# Shaping a nanobody interface, mutation by mutation

The starting design was a 126-residue nanobody set against helices, strands and loops of 2-C-methyl-D-erythritol 2,4-cyclodiphosphate synthase from Anaplasma phagocytophilum.

Target sequence: MGYLGMPFRVGMGFDVHRFTESREEGQYIPICGIKVAHTQGIVAHSDGDVALHALTDALLGCMGEGSIGQHFPNSDPQWKNASSSYFLLEAQKKAAAKSYAILNFDVTIVCEQPKIMPHVPKMKEFLSKLLDVDVSQMNIKAVTTEKLGFLGRGEGIAAHAVLMCYRV

Starting design: QVQLVESGGGLVQPGGSLRLSCAASGFTFDSEDIRRMGWFRQAPGQGLEAVAAIIQTGGIAYYADSVKGRFTISRDNSKNTLYLQMNSLRAEDTAVYYCAAATESINGLFSGFDYWGQGTLVTVSS

Folding the sequences together gives this model.
């Protein structure tokens, strides 16, 4: 039984990555597990999937386990180019060890480019298979900052995630 | 035709151990159609109780509080077999144990199980 007899915990995550300064044709960046065409790359130690990182942090947050950087430090070379799906699955494993499963989550991706919404159906399908949750347990949406600030200038991409777990 | 067949049940003394097996045929555990495998049990006069589940991706396992730390769910894809290792058995673990498979992701970890075995009896008694 959870806190005060309530079997729920909530966590949130936020992540941001800078785009590379160089522009190249034929590039793809990973967003929510999907390769999305964009002329700039992501500056990151891992594969730089900002949405999966935010979800990882949200799941760790549900468990009081800190953040992705505490568990998978940039200083550790074993995480160079590592798949962000691995980090998310490890966070899910930590939740399961405490007898918590994912109930639902909501992801907001913030960027002027690339356009996200055409890819959302495949992103949901990917996450459904990865985490073993139904597509009705998730939401993925995108906004801009109306050209305000570093996100509005196209300098990078950010993601927010809110995730609820329930006691098994 | 999908079929799940449990084995390994029997009589064991309190504090003892038992390993249940569930052989699957008509599908494979790494099939796209299988999301979870699980163990359930039903004690005499009681409702069905979830015991453990293992999800396909990552092999992440979940346990009911009553068995956590004592029972381990696992699978061997090469043998298409699900296992339940039961240690430190207690009288209240006496039940018919069922293997089950879920073909869909739905709300609730222990929901949406479509295929069921016939069960194997475990009796924990002096």
């Amino acid at each position: 039984m959870g806190y005060l007899g309530m079997p729920f915990r909530v966590g949130m995550g936020f992540d941001v990555h800078r785009f590379t300064e160089s522009r190249e044709e034929g590039q793809y960046i990973p967003i929510c597990g999907i390769k999305v065409a964009h002329t700039q790359g992501i500056v990151a130690h891992s594969d730089g999937d900002v949405a999966l990182h935010a979800l990882t942090d949200a799941l760790l947050g549900c468990m009081g386990e800190g953040s992705i950087g505490q568990h998978f430090p940039n200083s550790d070379p074993q995480w160079k180019n590592a798949s962000s799906s691995y980090f998310l699955l490890e966070a899910q494993k930590k939740a399961a060890a405490k007898s918590y499963a994912i109930l639902n989550f909501d992801v907001t991706i913030v960027c002027e480019q690339p356009k996200i919404m055409p890819h959302v159906p495949k992103m949901k399908e990917f996450l459904s298979k990865l985490l073993d949750v139904d597509v009705s347990q998730m939401n993925i949406k995108a906004v801009t900052t109306e050209k305000l600030g570093f996100l509005g200038r196209g300098e990078g991409i950010a993601a927010h995630a809110v995730l609820m777990c329930y006691r098994v | 035709q999908v079929q799940l067949v449990e084995s390994g049940g029997g009589l064991v003394q309190p504090g003892g151990s038992l390993r249940l097996s569930c052989a699957a045929s008509g599908f494979t555990f790494d099939s796209e159609d299988i999301r979870r495998m699980g163990w359930f049990r039903q004690a005499p006069g009681q409702g069905l109780e979830a015991v453990a589940a293992i999800i396909q991706t990552g092999g992440i396992a979940y346990y009911a509080d009553s068995v956590k730390g004592r029972f381990t769910i696992s699978r061997d894809n090469s043998k298409n077999t699900l296992y339940l290792q039961m240690n430190s058995l207690r009288a209240e673990d006496t039940a018919v144990y069922y293997c089950a498979a879920a073909t869909e992701s739905i709300n609730g970890l222990f929901s949406g199980f479509d295929y069921w075995g016939q069960g194997t009896l475990v009796t924990v008694s002096s």

CDR1 met target Ser128 and Asp132, CDR2 lay along the helix carrying target Gln92, and CDR3 reached target Asp134 and Val168. Numbering is sequential along each chain, not by antibody convention. Every structure and every verdict on binding came from prediction, not measurement.

## 1. Position 61

The first round changed binder alanine 61, which grazed target Ala96, to glutamine. The predicted effect was neutral, so the starting design remained the baseline, the best design so far. Glutamine also only grazed Ala96, suggesting that its extra length found little use.

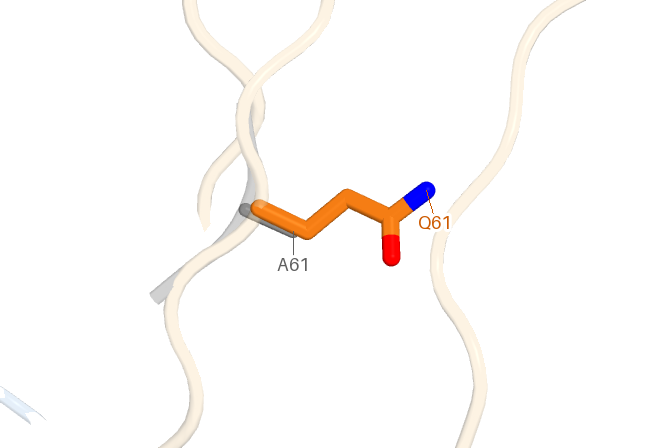
Alanine 61 to glutamine, with the old side chain gray, the new one orange and no target residue (blue elsewhere) near enough to draw. Dashes in these pictures mark polar contacts in a single prediction; some don't hold up in repeat predictions, and the text doesn't count them.

## 2. Positions 57, 60 and 109

Threonine 57 went to alanine, isoleucine 60 to threonine and leucine 109 to tryptophan. On the target, they had touched Leu89, Lys129 and Leu130; Gln92 and Lys93; and Tyr166 and Val168, respectively. Together they were predicted to be neutral. Thr60 hydrogen-bonded to target Gln92 and Trp109 rested against target Ala101 and Val168, but binder Asp65 lost its salt bridge to target Arg167. Gains and losses probably cancelled.

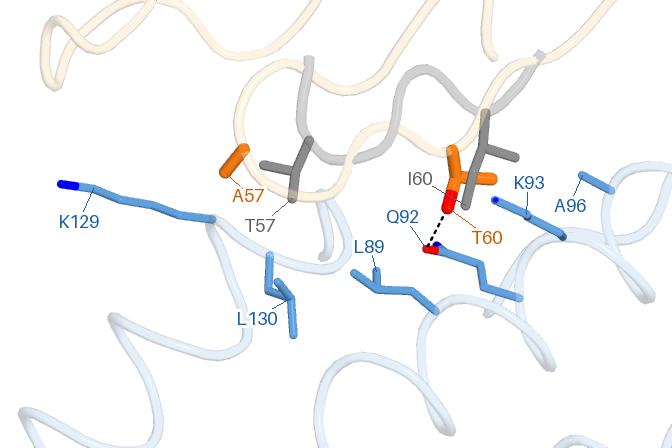
Isoleucine 60 to threonine and threonine 57 to alanine, near target Gln92 and Lys129.

## 3. Positions 57, 105 and 109

This round changed threonine 57 to phenylalanine, leucine 109 to asparagine and serine 105, a hydrogen-bond partner of target Asp132, to tyrosine. The predicted effect was strongly negative. No reliable pose emerged, leaving no contacts to explain why.

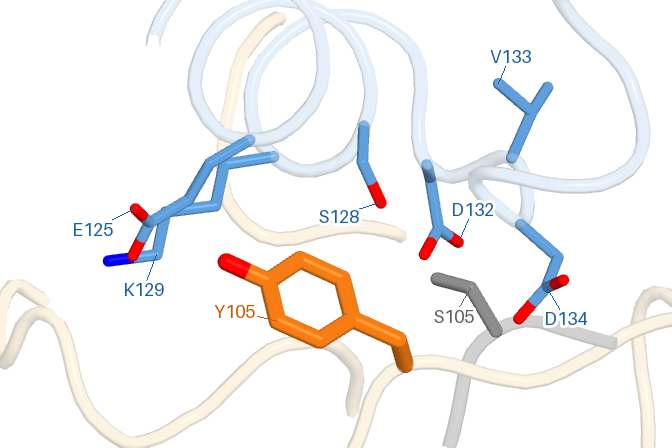
Serine 105 to tyrosine, near target Ser128, Asp132 and Asp134.

## 4. Positions 36, 57 and 60

Arginine 36, salt-bridged to target Asp132, went to tyrosine, threonine 57 to aspartate and isoleucine 60 to glutamine. A large negative effect was predicted, and the binder's placement became uncertain. Removing a charge pair or putting a carboxylate beside target leucines may have contributed.

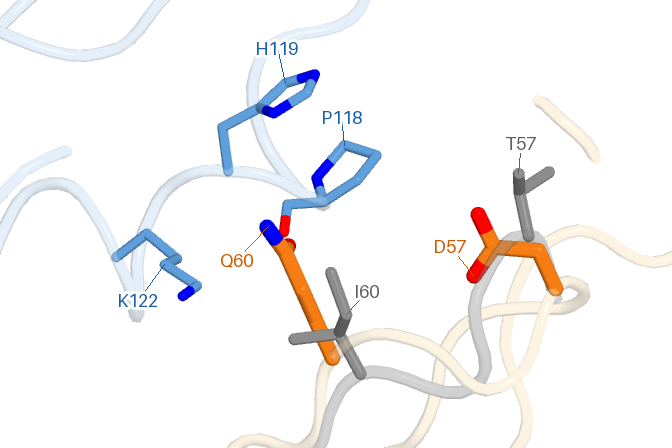
Isoleucine 60 to glutamine and threonine 57 to aspartate, overlaid in the new pose near target Pro118, His119 and Lys122.

## 5. Position 32

The sole mutation took glutamate 32, which brushed target Lys129, to tryptophan. Its predicted effect was slightly negative. The ring lay against Lys129, but the binder lost packing on target Leu89, Val133 and Val168, perhaps outweighing that gain.

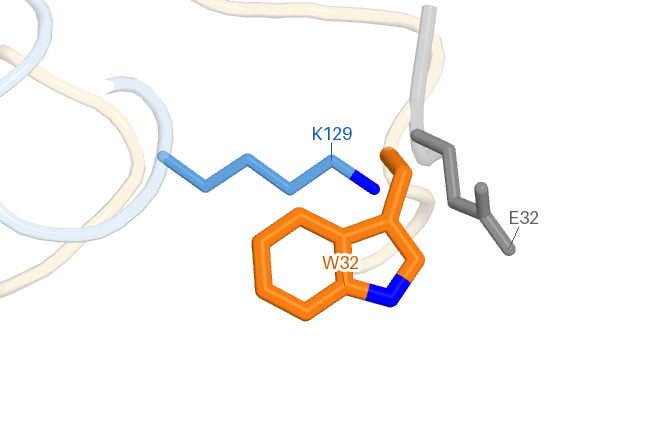
Glutamate 32 to tryptophan, beside target Lys129.

## 6. Position 109

Leucine 109 to asparagine was now tried alone. The leucine had covered target Val168 while its backbone hydrogen-bonded to target Tyr166. The prediction was sharply negative, with no dependable pose. Asparagine is similar in size but polar, so this spot probably needed a hydrophobic side chain. This mutation could also have sufficed to explain round 3.

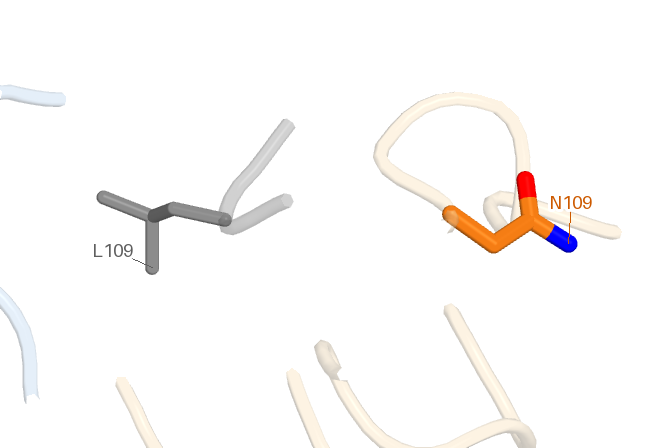
Leucine 109 to asparagine, overlaid in the new pose with no target residue near enough to draw.

## 7. Positions 36, 62 and 110

Arginine 36 went to tyrosine, tyrosine 62 to leucine and phenylalanine 110 to alanine. Both original rings had touched target Val168, with Tyr62 also covering target Ala96 and Ala101. The predicted effect was heavily negative, and the pose was unsettled. Lost aromatic packing or the missing arginine salt bridge could have been responsible.

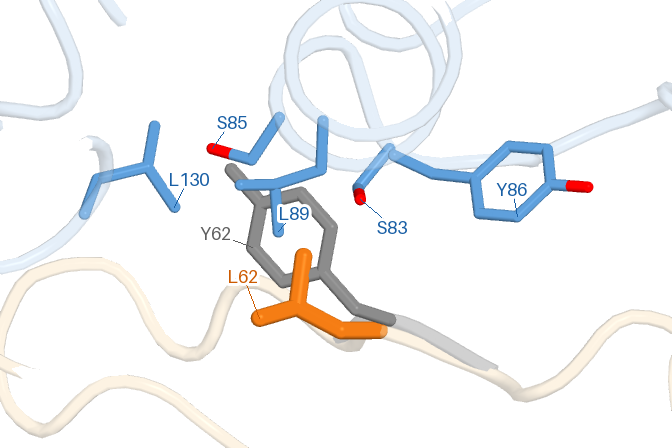
Tyrosine 62 to leucine, overlaid in the new pose near target Tyr86, Leu89 and Leu130.

## 8. Positions 35, 62 and 110

Arginine 35, hydrogen-bonded to the backbone of target Ser128, went to aspartate, tyrosine 62 to tryptophan and phenylalanine 110 to tyrosine. The combination had a strongly negative predicted effect and no trustworthy placement. Reversing a charge near target Asp132 was a plausible cause, though the altered rings could not be excluded.

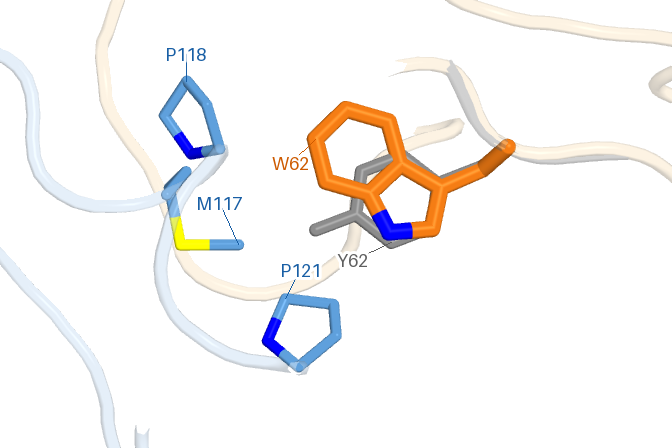
Tyrosine 62 to tryptophan, overlaid in the new pose near target Met117, Pro118 and Pro121.

## 9. Positions 57, 60 and 106

Against the target helices, threonine 57 went to valine and isoleucine 60 to threonine; isoleucine 106, skimming target Asp134 and Gln137, also went to threonine. The predicted effect was positive, and all three entered the baseline.

Val57 packed against target Lys129 and Leu130, while Thr60 hydrogen-bonded to target Gln92 and kept the packing on Lys93. Thr106 scarcely reached the target. Valine replaces threonine's hydroxyl with a methyl, which may have suited the neighboring leucine, but no mutation was tested alone.

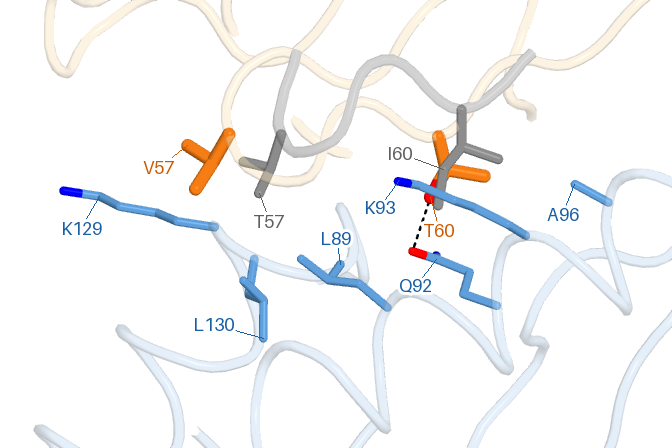
Isoleucine 60 to threonine and threonine 57 to valine, near target Gln92, Lys93 and Leu130.

## 10. Positions 102, 106 and 107

Alanine 102, which had no steady partner, went to asparagine, threonine 106 to glycine and asparagine 107, then hydrogen-bonded to target Gln137, to proline. The prediction hardly moved, and the baseline stayed. Neither Asn102 nor Pro107 held a target contact, suggesting that the bond to Gln137 was dispensable.

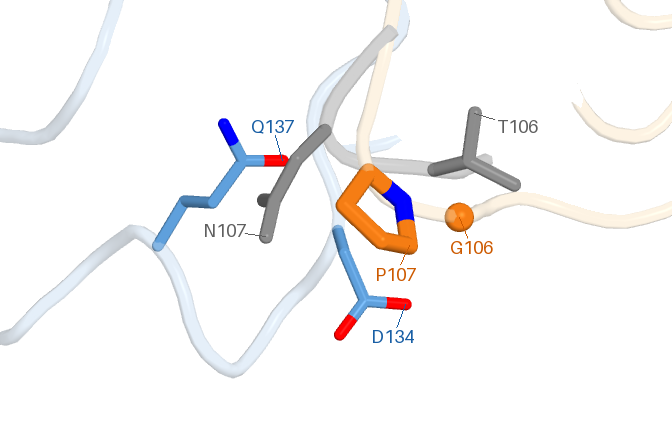
Threonine 106 to glycine and asparagine 107 to proline, near target Asp134 and Gln137.

## 11. Positions 55, 60 and 105

Isoleucine 55, resting on target Leu131 and Asp132, went to tyrosine, threonine 60 to tyrosine and serine 105 to leucine. The predicted effect was steeply negative, without a credible pose. Larger side chains may have crowded the interface while removing hydrogen bonds to target Gln92 and Asp132.

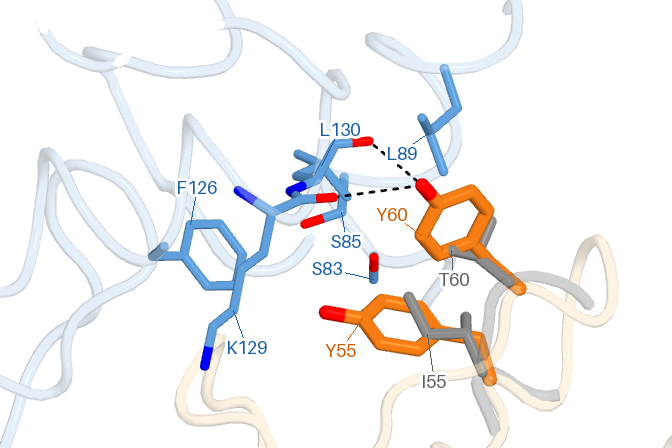
Threonine 60 and isoleucine 55 to tyrosine, overlaid in the new pose near target Leu89, Phe126 and Leu130.

## 12. Position 55

Isoleucine 55, against target Leu131 and Asp132, was changed to glutamine alone. A positive predicted effect made this the baseline. Gln55 still packed against Asp132 and added hydrogen bonds to target Gln92 and the Leu131 backbone. Nearby, the backbone of binder Gly58 bonded to target Lys93. The amide probably satisfied polar groups that isoleucine could only cover.

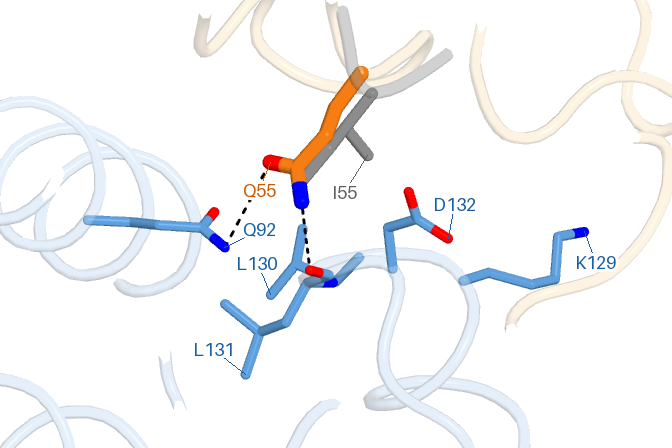
Isoleucine 55 to glutamine, near target Gln92, Leu131 and Asp132.

## 13. Positions 62, 105 and 110

Tyrosine 62 went to methionine, serine 105 to arginine and phenylalanine 110 to leucine. The rings had bordered target Val168, and the serine had bonded to target Ser128 and Asp132. Here the predicted effect was large and negative. Met62 touched target Ala96, Ser99 and Val168 but missed Ala101, Arg105 bonded only to the Asp132 backbone, and Leu110 found no steady partner. Binder Gln55 also lost target Gln92, so several losses may have added up.

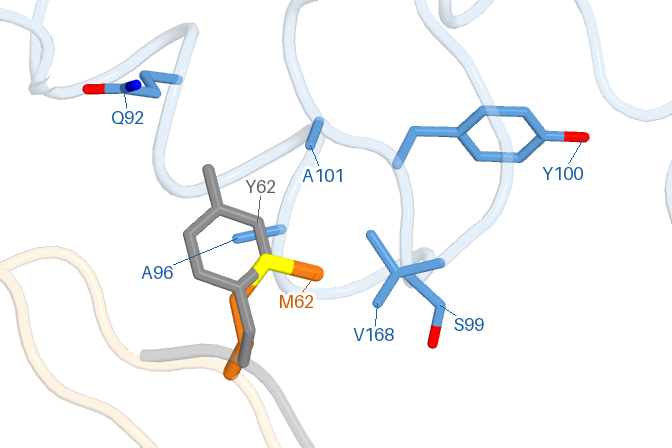
Tyrosine 62 to methionine, near target Ala96, Ala101 and Val168.

## 14. Positions 55, 57 and 58

Glutamine 55 went to asparagine, valine 57 to glycine and glycine 58 to glutamine. Their target partners had included Gln92, Leu130 and Lys93, respectively. The prediction turned strongly negative and gave no reliable arrangement. A shorter amide, lost valine packing or reduced backbone freedom at position 58 might each have mattered.

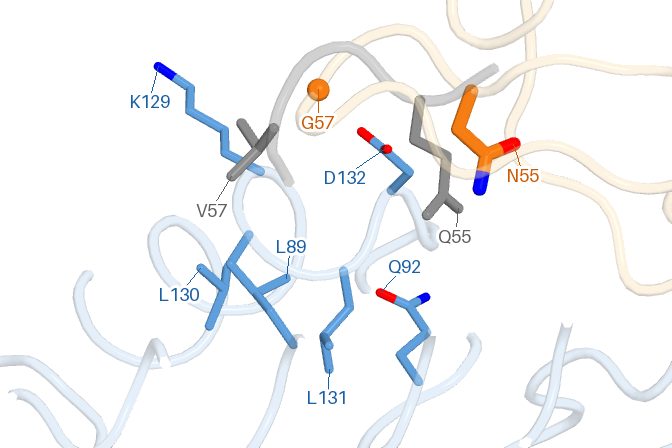
Glutamine 55 to asparagine and valine 57 to glycine, near target Leu89, Gln92 and Leu130.

## 15. Positions 56, 107 and 109

Glutamine 56, without a steady contact, went to arginine; asparagine 107, against target Gln137, to glycine; and leucine 109, then against target Ala101, to isoleucine. The predicted effect was positive, and all three were kept.

Arg56 only brushed target Lys129, Gly107 held no contact, and the Ile109 backbone restored the bond to target Tyr166. Binder Arg35 regained bonds to target Ser128, although Gln55 lost its bond to target Leu131. The loops may have settled more favorably, but the credit could not be divided.

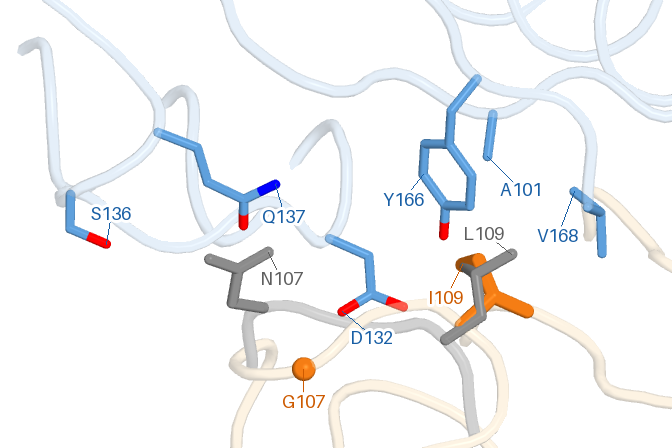
Leucine 109 to isoleucine and asparagine 107 to glycine, near target Gln137, Tyr166 and Val168.

## What the target wants

The best design came from round 15 and carried Gln55, Arg56, Val57, Thr60, Thr106, Gly107 and Ile109. Its interface was confidently modelled, and the predicted effect relative to the start was strongly positive.

Final design: QVQLVESGGGLVQPGGSLRLSCAASGFTFDSEDIRRMGWFRQAPGQGLEAVAAIQRVGGTAYYADSVKGRFTISRDNSKNTLYLQMNSLRAEDTAVYYCAAATESTGGIFSGFDYWGQGTLVTVSS

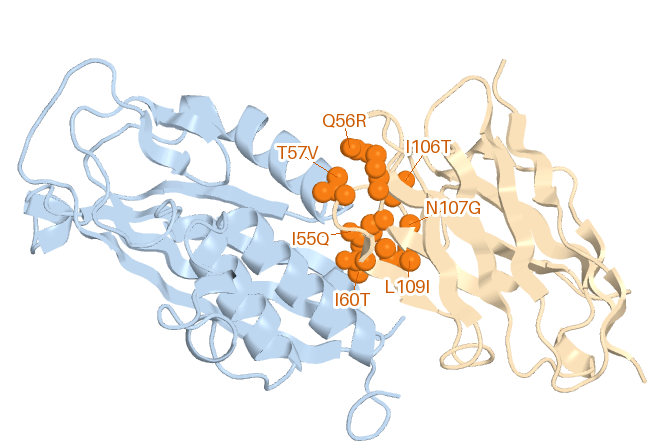
The final complex, with the target pale blue, the binder pale orange and changed side chains as orange spheres.

In CDR2, the predictions favored glutamine at 55 to reach target Gln92, the only gain isolated by a single mutation. They also favored compact valine at 57 against target Leu89 and Leu130, together with threonine at 60. In CDR3, position 109 appeared to need a hydrophobic side chain, whereas 106 and 107 tolerated change.

The favored design retained Arg35 for target Ser128, Arg36 and small, polar Ser105 for target Asp132, and aromatic Tyr62 and Phe110 around target Val168. Framework Asp65 and Lys68 engaged target Arg167 and Ser99, respectively.

The predictions argued most directly against asparagine at 109. Combinations that removed either CDR1 arginine, enlarged Ser105 or replaced Tyr62 and Phe110 also fared badly, although their individual costs remained unknown.